# Design review: a minibinder against bacterial cytokinin riboside 5'-monophosphate phosphoribohydrolase

The binder covered a largely helical surface of bacterial cytokinin riboside 5'-monophosphate phosphoribohydrolase, where aromatic and aliphatic side chains lay beside a polar patch of histidine, lysine and glutamates. The starting design, an 83-residue minibinder, met this surface with its first two helices. All structures and outcomes here were computed, and none came from measurement.

Target sequence: MKKITSIAVYCGSSLGHSDIYQQQAIAFAKEMVKREITLVYGGASVGIMGLIADTVLSLGGTVIGVIPALLEEREISHNNLTQLYKVDTMHQRKNKMIELADGFVALPGGYGTLEEYSEVFTWSQIGLHTKPCALLNINNFWQPLIDMTNKMADEGFLHEKYRHMAIVDDNPARIFEQFETYIAPAVKTYSK

Starting binder: SGDEELLFKMVLMFVMMIVAFEYGDDFSKEQLMKIFELKSKVMHENDYDAFDELKDFMKKHSKEAGDDFVKLMDKFFKMFSKN

Backbone model:
Amino acid sequence: MKKITSIAVYCGSSLGHSDIYQQQAIAFAKEMVKREITLVYGGASVGIMGLIADTVLSLGGTVIGVIPALLEEREISHNNLTQLYKVDTMHQRKNKMIELADGFVALPGGYGTLEEYSEVFTWSQIGLHTKPCALLNINNFWQPLIDMTNKMADEGFLHEKYRHMAIVDDNPARIFEQFETYIAPAVKTYSK
Amino acid sequence: SGDEELLFKMVLMFVMMIVAFEYGDDFSKEQLMKIFELKSKVMHENDYDAFDELKDFMKKHSKEAGDDFVKLMDKFFKMFSKN
Repeated sequence: MKKITSIAVYCGSSLGHSDIYQQQAIAFAKEMVKREITLVYGGASVGIMGLIADTVLSLGGTVIGVIPALLEEREISHNNLTQLYKVDTMHQRKNKMIELADGFVALPGGYGTLEEYSEVFTWSQIGLHTKPCALLNINNFWQPLIDMTNKMADEGFLHEKYRHMAIVDDNPARIFEQFETYIAPAVKTYSK
Repeated sequence: SGDEELLFKMVLMFVMMIVAFEYGDDFSKEQLMKIFELKSKVMHENDYDAFDELKDFMKKHSKEAGDDFVKLMDKFFKMFSKN
């Protein structure tokens, strides 16, 4: 079994319209601390991003942030993290978060959350990394994405083998258990 | 417009995933990293010269990938902009 000691979390820079997103982000943070899993995240002090970081820190957990100069004004850097990496670009942020984390979870969020998750998931499926990716499906938030990928597969734009590769669960503990048994897709080497 | 810009970026996001899944084996690791770097410039820096560079880079290293990228971008953008 693979030990998971750090997880990158993609989540929103706003709080959302419903208390359930905040409550479930706190529950996710509590489960991370209980399992001694380091939070790796975008480094912002606002929205769900700030809430999850503050919760982990308040419970005595470890938080690593990665914030790009391009977004620093908009996301407002967190000042009290265990460690903060400042990078120049979003591409560097994505790479650094992938390097630091043993697995990746998207919480509900906006377009930026979806874009970050879709890229790290794509990288896992084409072998740029071999680490697990999951959607925390609070309130069926991610169901439209799941429906879209099923439609892509049904219509022949997505190969059947990619239809079911994402881990989807609304329970943090079950996600972490599935990460421990994760088997990366078979891909060829990238040397041509 | 802002609505068309968001639509374009959402289309780019999904088309990149499709093309990476279908043609990822046509590219070295370094070439894939360049492709995703160019995508990131379009998505987060509004660098639309990087979009042209992305198209050219894909075609240079895999004509089929580059051709399908352009076709899918056009097809999905038209499909969703009419709704």

Each round mutated the reference, meaning the best binder up to that point.

## Round 1: Phe36 to Tyr, Leu72 to Phe

Binder Phe36, in helix 2, lay against target Glu119, Trp123, Ile126 and Leu128, while Leu72, in binder helix 4, had no consistent contact. The pair of mutations was predicted to be neutral and was not kept. Tyr36 held the same partners except Ile126, and Phe72 reached target Phe157. Position 36 apparently had room for a hydroxyl on its ring.

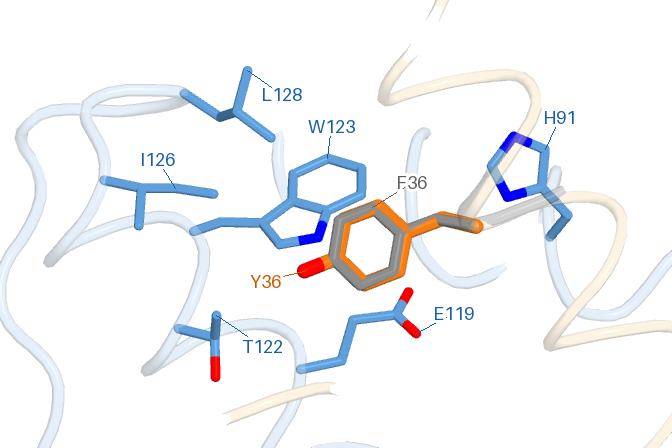
Phe36 to Tyr, with the old side chain gray, the new one orange and target residues, including Glu119, Trp123, Ile126 and Leu128, blue. Only one of the repeated predictions is pictured each time, with dashes for its possible hydrogen bonds; some don't hold up in repeat predictions, and the text doesn't count them.

## Round 2: Phe21 to Ile, Met33 to Glu

In helix 1, binder Phe21 touched target Phe121, Thr122, Gln125, Leu158 and Tyr162; in helix 2, Met33 touched target Trp123. Computed binding stayed about level, and the reference stood. Ile21 retained only target Gln125 and Tyr162, while Glu33 hydrogen-bonded to target His91. Gains may have offset the lost packing.

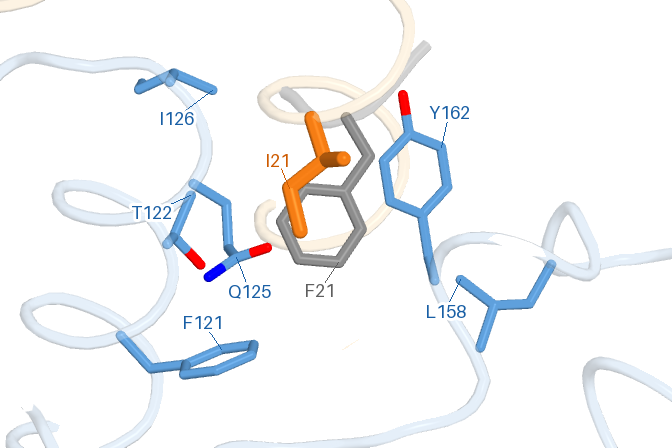
Phe21 to Ile beside target Phe121, Gln125, Leu158 and Tyr162.

## Round 3: Lys29 to Gly, Phe36 to Met

Binder Lys29, in helix 2, grazed target Leu128, and Phe36 covered the patch around target Trp123. The variant scored far below the reference. Met36 made only faint contacts, and binder Ser40 lost its packing and hydrogen bond with target His91. A flexible chain probably replaced the ring poorly, and glycine may also have loosened the helix.

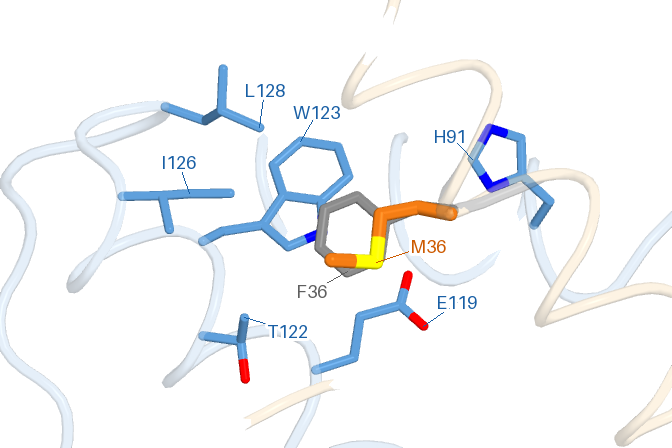
Phe36 to Met beside target His91, Glu119, Thr122 and Trp123.

## Round 4: Gly24 to Val, Met43 to Gln

Binder Gly24, late in helix 1, brushed target Tyr190, and Met43, in helix 2, rested on target Glu115. This variant was predicted to bind better and became the reference. Val24 settled against target Ile126 and Lys188, with a backbone hydrogen bond to the latter. Gln43 stayed on target Glu115 and hydrogen-bonded to target Tyr111. Filling a gap and placing an amide in polar surroundings could each have helped.

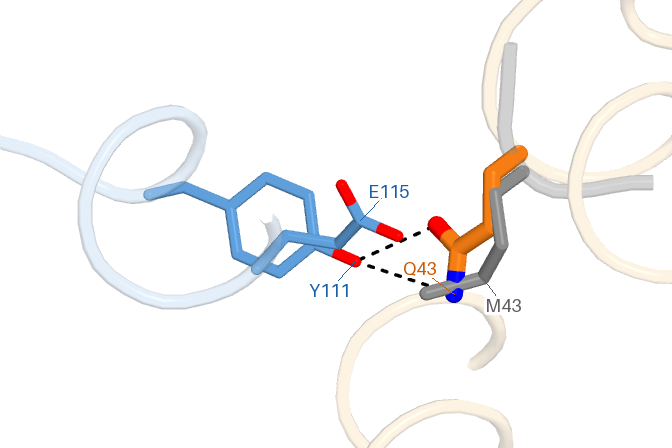
Met43 to Gln beside target Tyr111 and Glu115.

## Round 5: Met17 to Ser, Phe36 to Ile

Binder Met17, in helix 1, contacted target Ser118 and Met152, while Phe36 spanned target Glu119, Thr122, Trp123, Ile126 and Leu128. The modelled interaction got much weaker. Ser17 hydrogen-bonded to target Thr122, and Ile36 held only target Trp123. The new bond probably could not make up for the smaller buried surface.

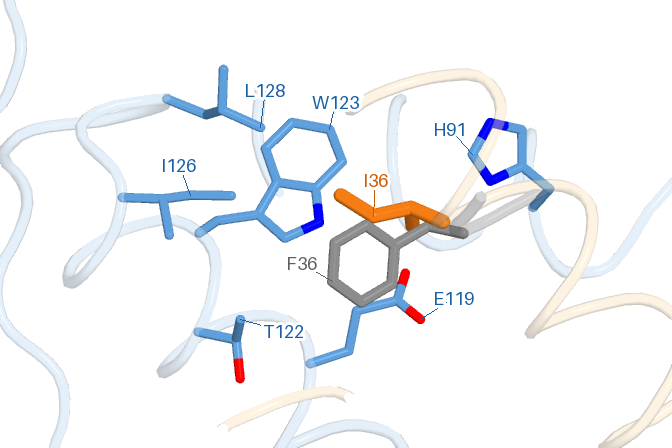
Phe36 to Ile among target Glu119, Trp123, Ile126 and Leu128.

## Round 6: Phe21 to Leu, Leu32 to Ser

Binder Phe21 now touched target Gln125, Leu158, His159 and Tyr162, and Leu32, in helix 2, touched target Ile126 and Tyr190. The variant scored about even with the reference and was set aside. Leu21 kept target Gln125 and Tyr162, and Ser32 met target Leu128. As in round 2, the ring at position 21 seemed dispensable.

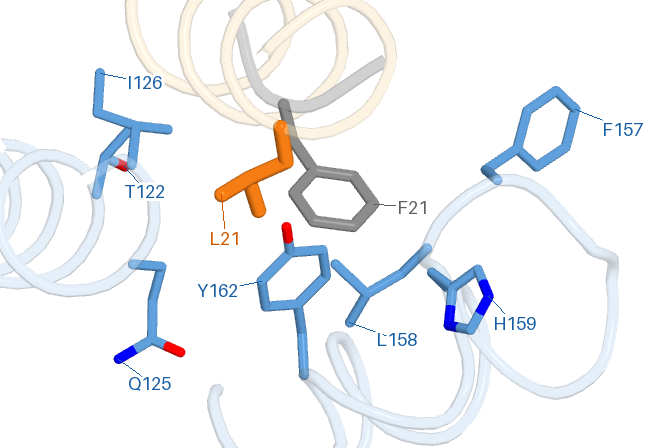
Phe21 to Leu beside target Gln125, Leu158, His159 and Tyr162.

## Round 7: Met17 to Leu, Lys29 to Gly

Binder Met17 sat on target Ser118 and Met152, and Lys29 on target Tyr190. Computed binding went down sharply. Leu17 contacted target Thr122 instead, and Gly29 only skimmed target Leu128 and Tyr190. Both positions had figured in earlier large losses, so the cause could have been glycine in the helix, the loss of methionine's reach, or both.

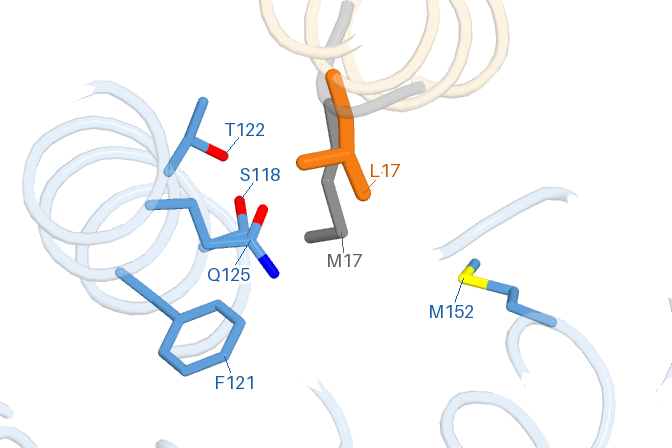
Met17 to Leu near target Ser118, Thr122 and Met152.

## Round 8: Met13 to Lys, Phe14 to Asp

In helix 1, binder Met13 lay along target Leu114, Glu115 and Ser118, and Phe14 against target Met152. Together the mutations were predicted to be strongly deleterious. Lys13 kept the same neighbours, but Asp14 scarcely reached target Met152. Placing charges against nonpolar side chains probably cost them favorable contact with water, on top of the loss of the ring.

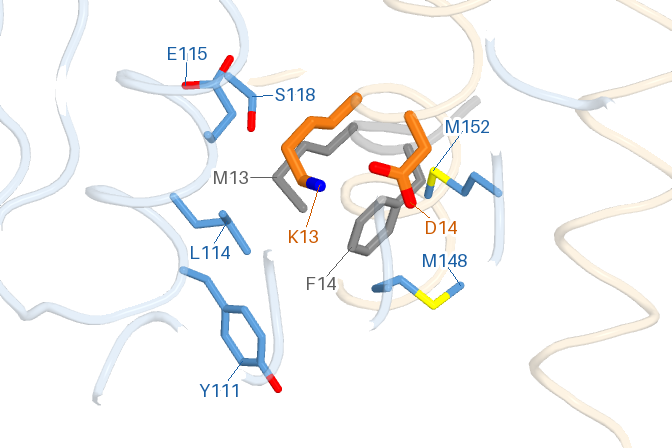
Met13 to Lys and Phe14 to Asp near target Leu114, Glu115, Ser118 and Met152.

## Round 9: Phe21 to Met, Leu32 to Phe, Met33 to His, Phe80 to Leu

Binder Phe21 occupied the site by target Gln125 and Tyr162, Leu32 touched target Ile126 and Tyr190, and Met33 touched target Trp123. Phe80, in binder helix 4, had no lasting contact. The modelled interaction got stronger, and all four mutations were carried forward.

Met21 exchanged target Leu158 and His159 for Phe121, and Phe32 added target Leu128. His33 stayed on target Trp123, and Leu80 remained without a partner. Broader hydrophobic coverage by Phe32 was a plausible contributor, though no mutation was tested alone.

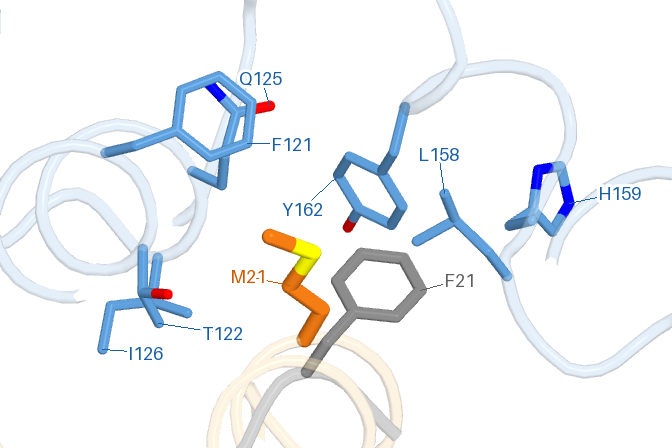
Phe21 to Met beside target Phe121, Gln125 and Tyr162.

## Round 10: Ser40 to His, Lys59 to Asn

Binder Ser40, in helix 2, nestled against target His91 and hydrogen-bonded to its backbone; Lys59, in binder helix 3, had no regular partner. The variant was predicted to bind worse. His40 hydrogen-bonded to target His91 and Glu119, but the backbone bond disappeared, as did some packing elsewhere on target Tyr111, Thr122 and Leu145. The larger side chain may have nudged the binder out of place.

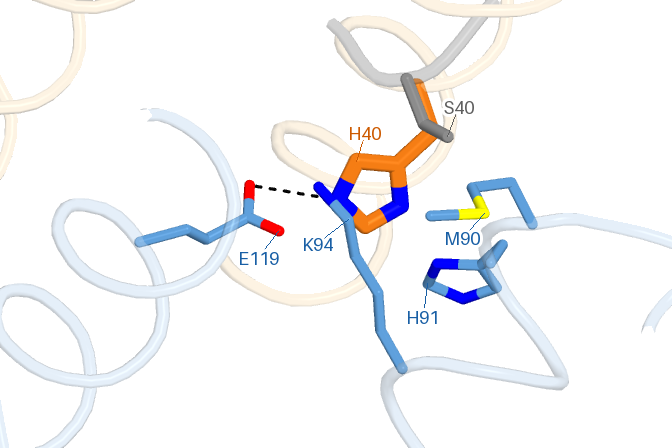
Ser40 to His beside target Met90, His91, Lys94 and Glu119.

## Round 11: Ser40 to His, Ser81 to Ala

Binder Ser40, the neighbour of target His91, was mutated this time with Ser81, a binder loop residue lacking stable target contact. The result scored below the reference. His40 hydrogen-bonded to target His91, Lys94 and Glu119, yet the backbone bond and some packing on target Tyr111 and Thr122 were again lost. Two losses with different companion mutations pointed to His40, despite its added hydrogen bonds.

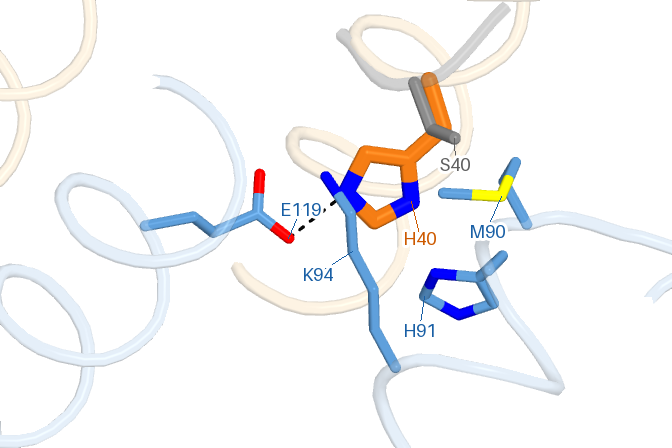
Ser40 to His with target His91, Lys94 and Glu119 nearby.

## Round 12: Phe32 to Val, Phe76 to Trp

Binder Phe32 bridged target Ile126, Leu128 and Tyr190, and Phe76, in helix 4, touched target Phe157. Computed binding went down. Val32 reached only target Leu128, Trp76 moved to target Met148, and binder Phe36 lost target Thr122 and Ile126. This fitted a benefit from a ring at position 32, although the tryptophan could have shared the blame.

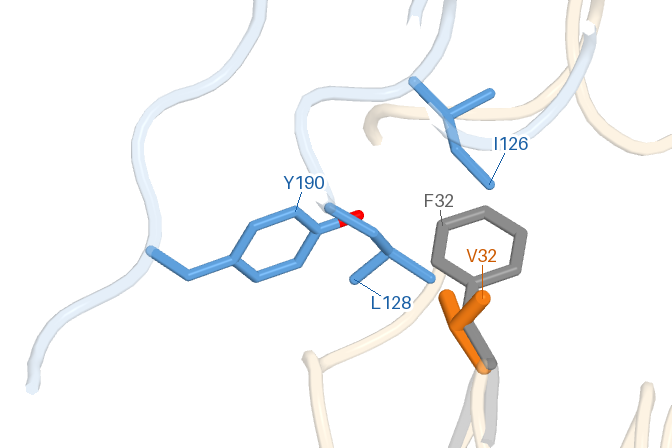
Phe32 to Val beside target Ile126, Leu128 and Tyr190.

## Round 13: Leu6 to Met, Val24 to Ile, Lys29 to Asn, Glu37 to Gln

In helix 1, binder Leu6 touched target Tyr111, and Val24 target Ile126 and Lys188. In helix 2, Lys29 touched target Leu128 and Tyr190, and Glu37 target His91. The set was predicted to be deleterious. Met6 and Gln37 kept their partners, but Ile24 traded target Lys188, hydrogen bond included, for Val187, and Asn29 lost target Tyr190. A poorer fit to the target's C-terminal loop was a likely reason.

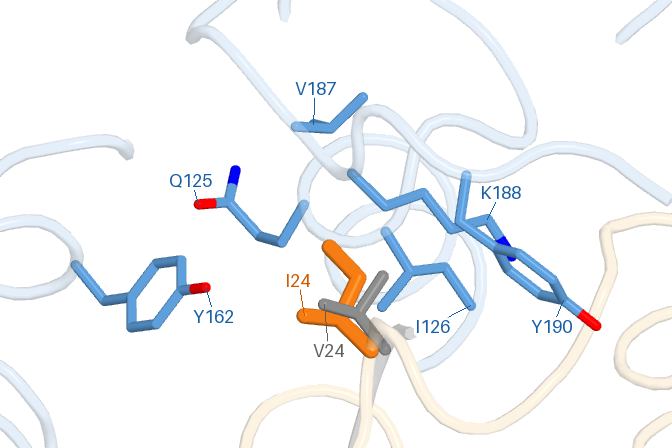
Val24 to Ile near target Ile126, Val187, Lys188 and Tyr190.

## Round 14: Val11 to Ala, Asp74 to Pro

Neither binder Val11, in helix 1, nor Asp74, in helix 4, consistently touched the target. The variant scored above the reference and replaced it. The new residues also stayed off the target, while binder Met17, Ile18 and Met21 gained contacts with target Ser118, Met152 and Thr122, respectively. Direct contacts did not explain the gain; the helices may have settled differently.

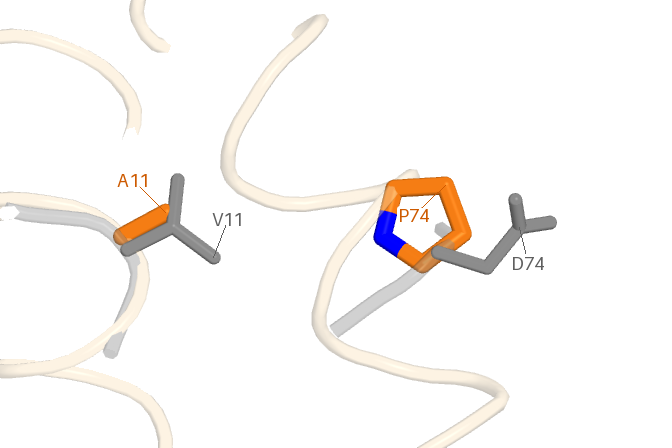
Val11 to Ala and Asp74 to Pro, with no target residue near enough to draw.

## Round 15: Glu30 to Arg, Glu37 to Pro

In helix 2, binder Glu30 had no persistent contact, and Glu37 leaned on target His91. The variant was predicted to bind far worse. Its placement on the target was too uncertain to assign contacts. Proline, which lacks a backbone amide hydrogen, may have disrupted the middle of this interface helix.

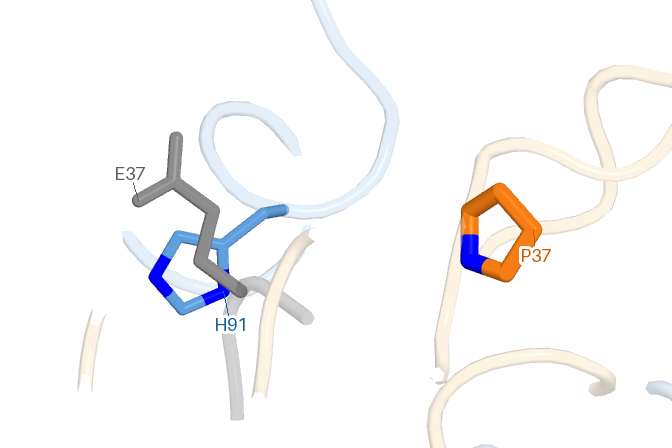
Glu37 to Pro near target His91, with the variant laid onto the reference's pose.

## The resulting design

The best design came from round 14. It carried Val11 to Ala, Phe21 to Met, Gly24 to Val, Leu32 to Phe, Met33 to His, Met43 to Gln, Asp74 to Pro and Phe80 to Leu. It was predicted to bind far better than the start, with a confidently modelled interface.

Final binder: SGDEELLFKMALMFVMMIVAMEYVDDFSKEQFHKIFELKSKVQHENDYDAFDELKDFMKKHSKEAGDDFVKLMPKFFKMLSKN

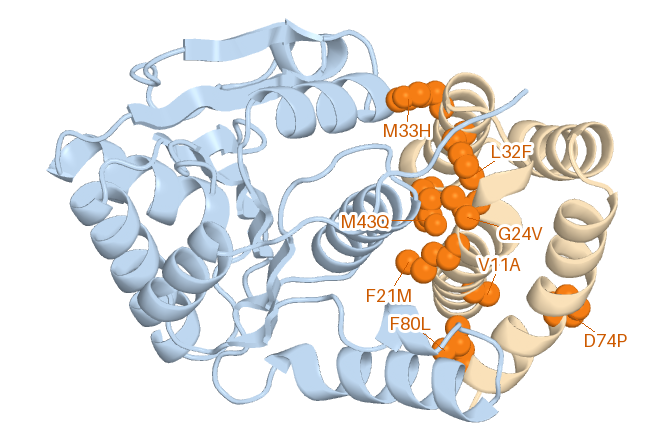
The final complex, with the target pale blue, the binder pale orange and side chains that differ from the start as orange spheres.

## What this target wants from a binder

On binder helix 1, the predictions favored nonpolar side chains: Met13 by target Leu114, Phe14 on target Leu145, Met148 and Met152, Met17 by target Ser118, and Val24 by target Ile126 and Lys188. Position 21 accepted several hydrophobic shapes.

On helix 2, they favored aromatic rings at positions 32 and 36, over target Trp123, Ile126, Leu128 and Tyr190. Polar residues followed: a small Ser40 against target His91, and Gln43 bonded to target Tyr111. Binder Lys39 formed salt bridges with target Glu115 and Glu119, and His44 hydrogen-bonded to target Lys94 and Glu115, but neither was varied.

The predictions disfavored binders with charges at 13 and 14, shorter replacements for Met17 or Lys29, nonaromatic residues at 36, proline at 37 or histidine at 40. Because mutations always came in groups, each of these single-position preferences remained an inference.